An exposed β-strand edge poses a particular chemical problem: its backbone amides and carbonyls need hydrogen-bond partners in the proper register, while the side chains around it offer a mixed polar and greasy surface. The site here is such an edge, with a helix alongside, on an acyl-CoA thioesterase from the Bacteroidota/Chlorobiota group.

Target sequence: MAETVSHRCSLRVRYADTDQMQFVYNGKYLEYFEVGRTELIRACGMSYAEFEDDGTYLPLIEAHCNYHIPARYDDMLTIVSELREMPRATMRIDYEVIREEPFARIASGYTIHAFLDKHTGRPKRPPRRFLEVMGFLQEK

Starting minibinder, 66 residues: MTIYEVFDEFFELASTSKPEGKAIYRLDDDDSPPKYVLASYKKEGGKLSLTFKFFFNYDEALEDLQ

In silico complex, binder last:
Amino acid sequence: MAETVSHRCSLRVRYADTDQMQFVYNGKYLEYFEVGRTELIRACGMSYAEFEDDGTYLPLIEAHCNYHIPARYDDMLTIVSELREMPRATMRIDYEVIREEPFARIASGYTIHAFLDKHTGRPKRPPRRFLEVMGFLQEK
Amino acid sequence: MTIYEVFDEFFELASTSKPEGKAIYRLDDDDSPPKYVLASYKKEGGKLSLTFKFFFNYDEALEDLQ
Repeated sequence: MAETVSHRCSLRVRYADTDQMQFVYNGKYLEYFEVGRTELIRACGMSYAEFEDDGTYLPLIEAHCNYHIPARYDDMLTIVSELREMPRATMRIDYEVIREEPFARIASGYTIHAFLDKHTGRPKRPPRRFLEVMGFLQEK
Repeated sequence: MTIYEVFDEFFELASTSKPEGKAIYRLDDDDSPPKYVLASYKKEGGKLSLTFKFFFNYDEALEDLQ
């Protein structure tokens, strides 16, 4: 069975992302992780909005970022996002932010999300449809 | 504080010479119940890493701080 779901997306660093020295603000990398995560899920066939409309919130419960080489204004970044195992109580996504030309490993890290029932606010298991869309389960 | 203000403030804290540090912040952004963020940084071999853990109540964040 497929054990890893992976996606690559690109973005160009804008002035709004950078300080006066044209380095990307460190907090911005967590936003880049979010871009990668939402695009990974979308590429599998479900938007974040559809997921929430189906009754489940995906709150962030942990984030980790390693800073290697700072990105600068006008860098073209590739965000590699990987869901490496089927979610159970939580979902972990791993990230690499790279600049392809000239090559540099910019940042890396992970996020961990809980699944919460939208109406009760209580923890729940991942919806079966989500697991099917992401390729962890067969459709019934 | 918003989560972006937490990031900015904690990164400034992490720019000191100390090799590691932790802090607890309260998120009281609109449309959400207040949350607590335990932020941690570590510097190893000249490399910085940051971790943010989110809790609904202060006591849980405080337990993890220790």

All structures and outcomes here are a model's predictions, and none was measured at the bench.

The binder's third strand pairs with the target's edge, with binder L48, L50, F52 and F54 making backbone hydrogen bonds to target Y67, C65, A63 and I61, respectively. From the binder's first helix, F7 rests on target L30 and F11 on target N26. Every substitution below is in the binder, and each mutant is built on and compared with the best design so far.

S49P makes a far poorer predicted binder. The serine sits in the pairing strand against target N66, and with proline there the model cannot settle on a bound arrangement. Proline lacks an amide hydrogen and restricts the backbone, so it probably distorts the strand.

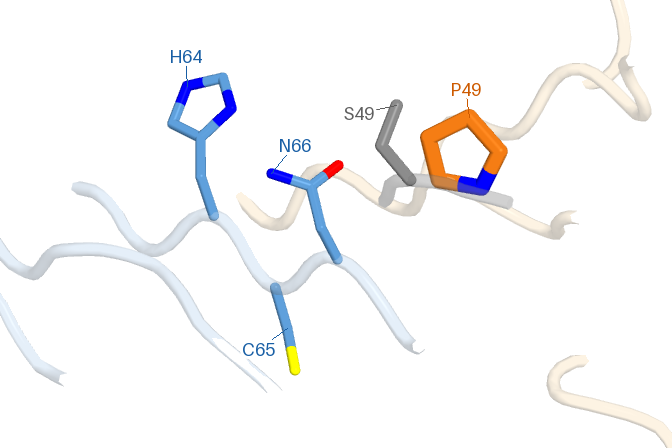
S49P near target H64, C65 and N66, with the old side chain in gray, the new in orange and target residues in blue. Dashes in these pictures mark polar contacts in a single prediction; the text counts only contacts that most of the models share.

Y4R with F52W leaves computed binding about where it was. In the first helix, arginine forms a salt bridge with target E31, which the tyrosine only grazed. Tryptophan keeps the packing on target L30 and the backbone bond to A63, and also packs against A63. These extra contacts bring no net gain, and neither substitution is kept.

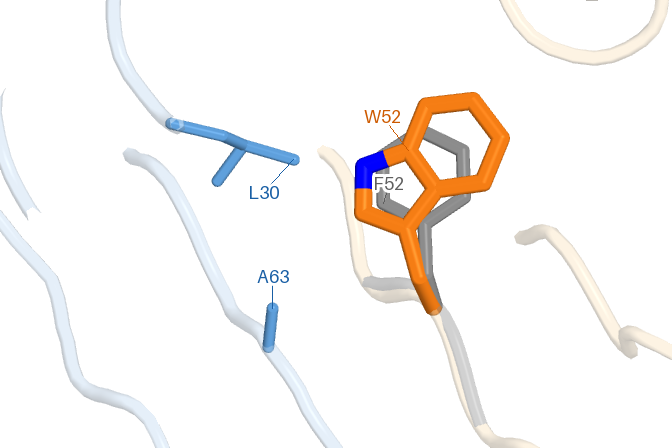
F52W beside target L30 and A63.

With L50I, computed binding goes up sharply. Isoleucine retains the backbone hydrogen bonds to target H64 and C65 and the packing on Y67, and adds packing against C65. Its β-branched side chain favors strand geometry, so it may steady the pairing as well as fit more closely. This becomes the best design so far.

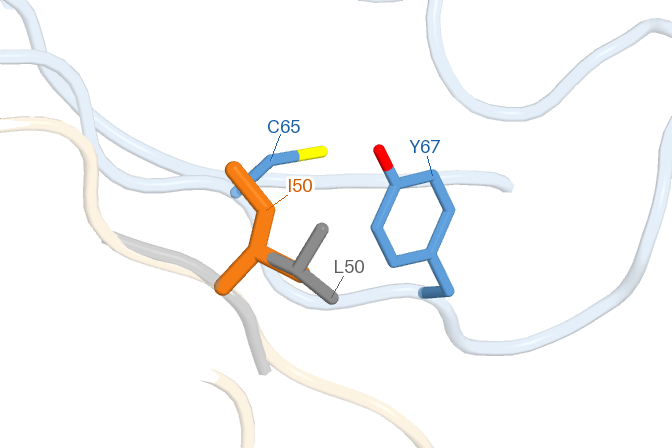
L50I with target C65 and Y67.

D8E makes no real difference to predicted binding. Neither acid at this first-helix position holds a contact with the target, and the aspartate stays.

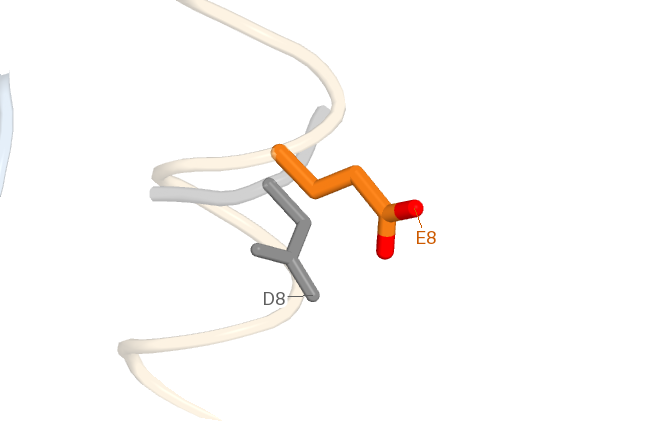
D8E, with no target residue near enough to draw.

The mutant carrying Y4Q and P34F is more likely to bind, by the model. Glutamine, like tyrosine, only brushes target E31. In a binder loop, F34 lies against target P59 and I61, where the proline had no lasting contact. Binder P33 now reaches target P59 and L116, and binder F11 gains target L30, although I50 loses its packing on target C65. The new hydrophobic patch is a plausible cause, but neither substitution is tested alone. Both join L50I in the best design so far.

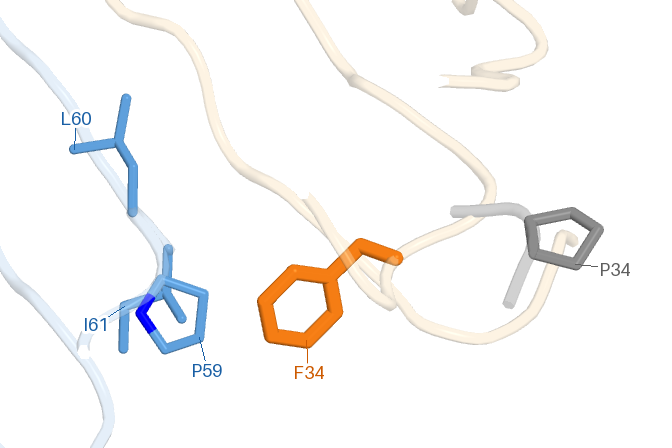
P34F near target P59, L60 and I61, with the old binder laid onto the new pose.

F11Y plus K47L gives an equally good predicted binder, more or less. Binder F11 by now touches target N26, G27, L30 and Y67, of which tyrosine keeps only N26. Position 47, early in the pairing strand, skims target Y67 and H68 with either side chain. The contacts do not explain why the lost packing costs so little. The pair is not carried forward.

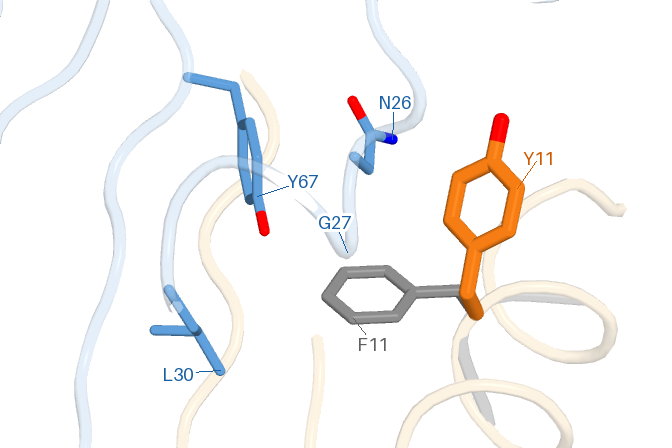
F11Y among target N26, G27, L30 and Y67.

Computed binding holds level with L62E. This position in the binder's second helix has no persistent target contact as leucine or glutamate, so the leucine remains.

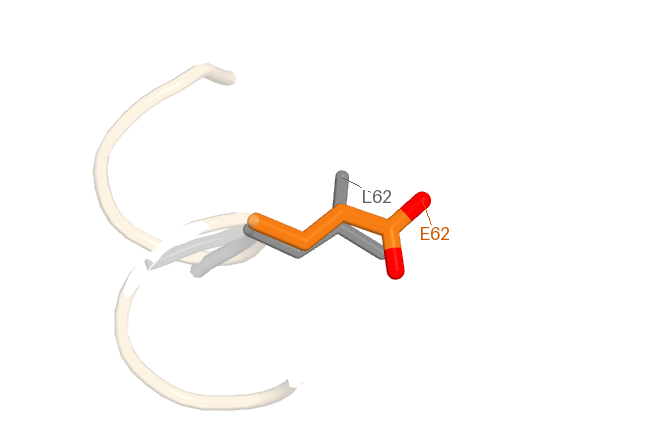
L62E, with no target residue within drawing range.

D8E, tried now on the design containing Q4 and F34, again leaves predicted binding essentially unchanged. The longer acid still finds no stable partner on the target and is set aside.

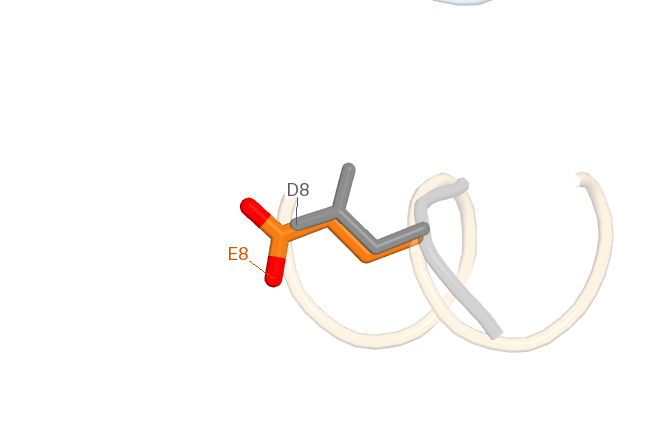
D8E, shown without target residues because none lies close enough.

Combining F11Y with F52L brings computed binding down. Tyrosine keeps target N26 and Y67 but gives up G27 and L30, while leucine keeps the backbone bond to target A63 but also leaves L30. Binder Q4 and F7 pick up contacts on the target helix, yet P33 loses target L116 and I50 loses its hydrogen bond to target H64. Since F11Y was tolerated earlier, withdrawing both side chains from L30 at once may be the trouble.

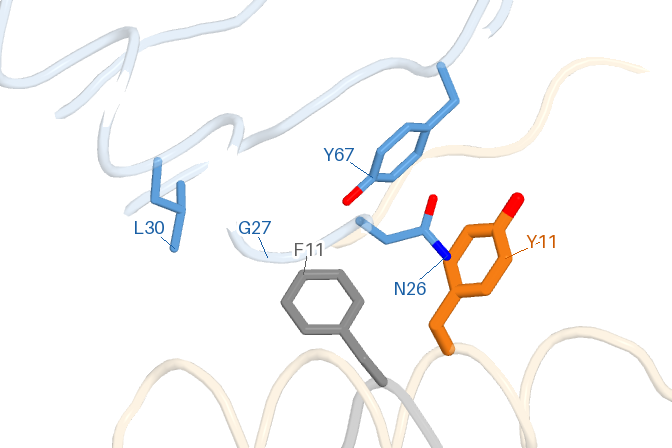
F11Y and the surrounding target N26, G27, L30 and Y67.

With L48V and T51N, the design is about as likely to bind as before, by the model. Valine preserves both the backbone bond and the packing with target Y67. Asparagine hydrogen-bonds to target H64, as threonine did, and adds E62, while binder I50 loses its bond to H64. The polar gain and loss may cancel, and neither substitution is retained.

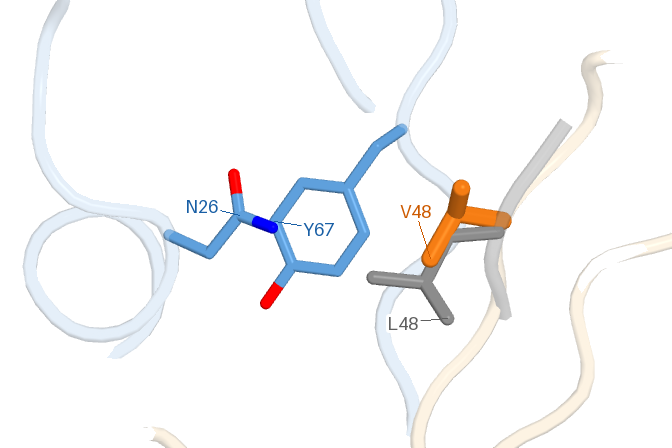
L48V next to target N26 and Y67.

I50R sends computed binding steeply down. Arginine keeps the backbone bonds and the packing on target Y67, and even adds a hydrogen bond to Y67 and contact with N26. However, binder F11 comes away from target G27 and L30. A long, charged side chain probably crowds this nonpolar cluster and is costly to bury.

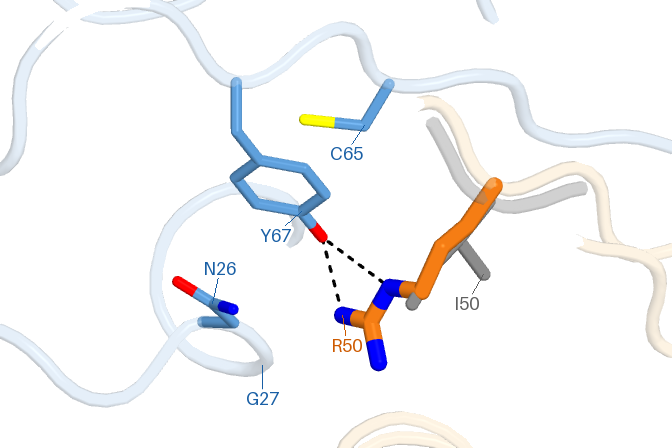
I50R amid target N26, G27, C65 and Y67.

On its own, K47L is neutral for predicted binding. Leucine makes the same glancing contact with target Y67 and H68 as lysine, which stays. This also suggests that F11Y was close to neutral when paired with it.

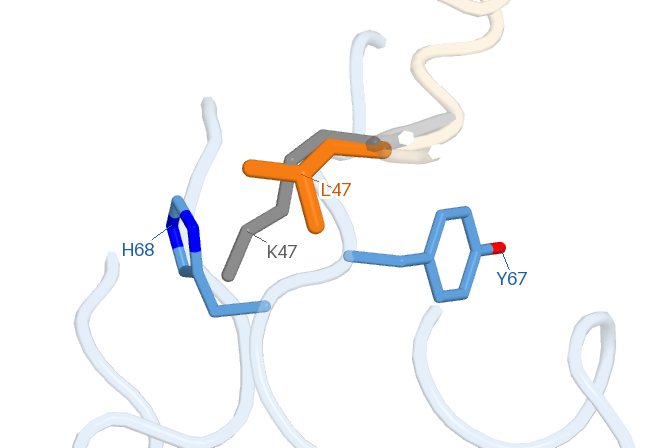
K47L beside target Y67 and H68.

S49Y together with F52Y is much less likely to bind, by the model. Y49 still lies on target N66, and Y52 keeps target L30 and the backbone bond to A63, but binder F11 loses target G27 and L30. Either the bulk at 49 or a poorly accommodated hydroxyl at 52 could be responsible. Position 11 lost those contacts harmlessly in an earlier mutant, so they cannot be the whole explanation.

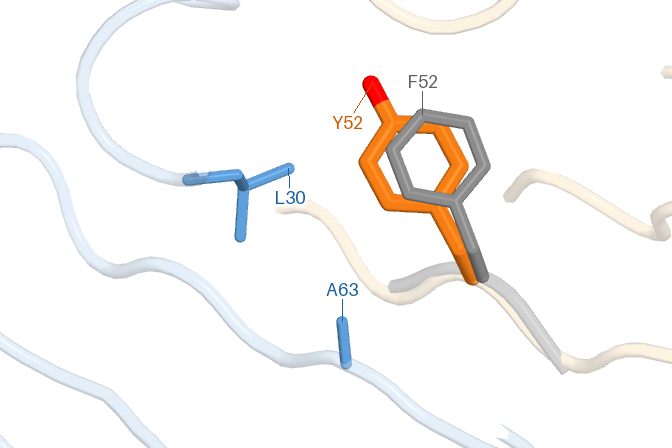
F52Y with target L30 and A63.

S49Q and I50L yield a poorer predicted binder. Glutamine only skirts target H64, C65 and N66, whereas serine sat against N66. Leucine makes the same contacts as isoleucine. The drop agrees with the earlier preference for isoleucine at 50, though the glutamine may contribute.

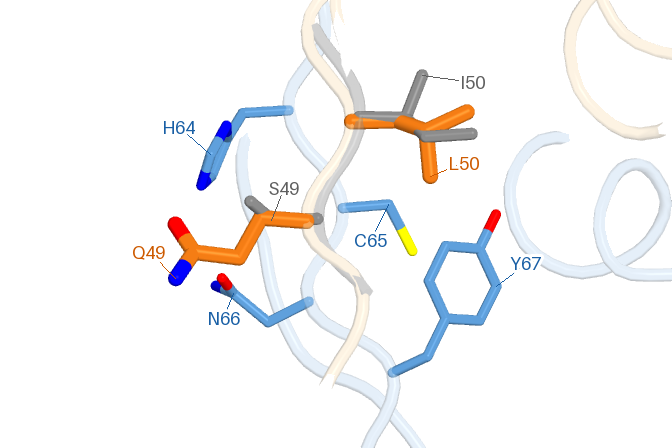
I50L and S49Q along target H64, C65, N66 and Y67.

Computed binding hardly moves for K47S with F52I. Serine remains at the fringe of target Y67. Isoleucine keeps the backbone bond to target A63 and loses L30, while binder I50 regains packing on target C65. The ring at 52 thus seems dispensable here, perhaps because isoleucine suits a strand and F11 still covers L30. The best design so far stands.

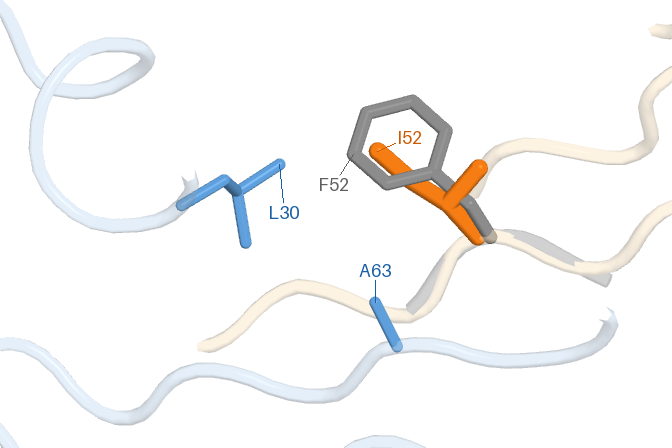
F52I near target L30 and A63.

Pairing K47I with L48V lowers computed binding. Isoleucine settles against target H68, but valine now holds Y67 by the backbone bond alone. Binder S49 trades packing on target N66 for a hydrogen bond, F11 loses target L30, and P33 loses target L116. L48V was tolerated alongside T51N, so K47I or the combination may be shifting how the binder sits.

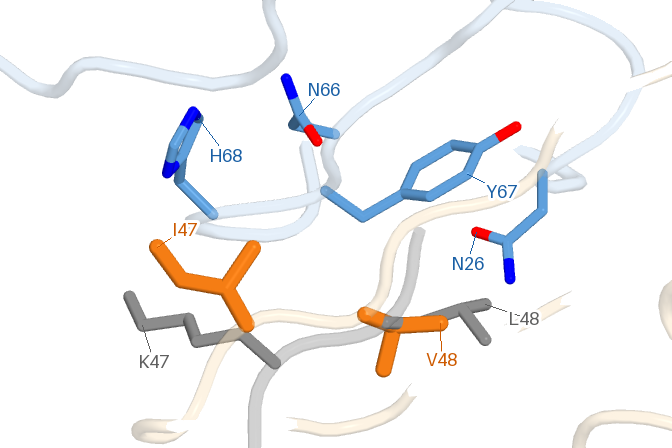
L48V and K47I with target N26, N66, Y67 and H68.

The best design overall carries Y4Q, P34F and L50I. It is a far better predicted binder than the start, and its interface is modelled with confidence.

Final sequence: MTIQEVFDEFFELASTSKPEGKAIYRLDDDDSPFKYVLASYKKEGGKLSITFKFFFNYDEALEDLQ

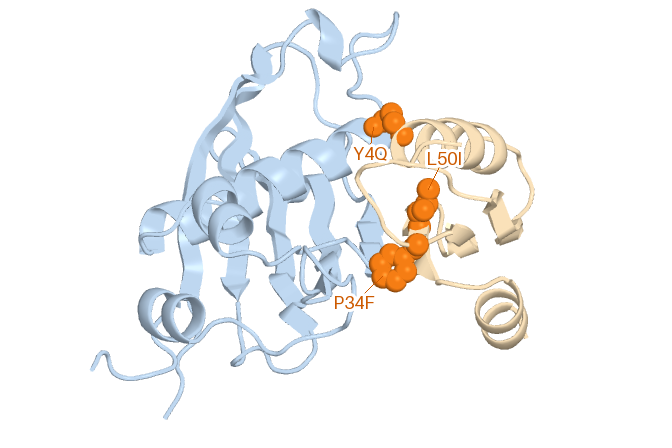
The final complex, with the target in pale blue, the binder in pale orange and the side chains changed by Y4Q, P34F and L50I as orange spheres.

For this target, the predictions favor a regular strand that pairs with I61 through Y67 using binder positions 48, 50, 52 and 54, all with nonpolar side chains. The clearest preference is isoleucine at 50, over both leucine and arginine. Position 52 works with phenylalanine and accepts tryptophan or isoleucine in the combinations tried, while L48 covers target Y67 and F54 covers L60 and I61. Between them, the polar S49, T51 and K53 meet target N66, H64 and E62.

Around that strand, the favored design puts the aromatic F7 and F11 on the target helix near L30, and the hydrophobic loop pair P33 and F34 on target P59, I61 and L116. The predictions argue against proline at 49 and arginine at 50, and suggest caution with larger residues at 49, tyrosine at 52, β-branching at both 47 and 48, or pulling both 11 and 52 off L30. The substitutions away from the interface, and those adding a salt bridge or side-chain hydrogen bond, bring no predicted gain in the mutants tried.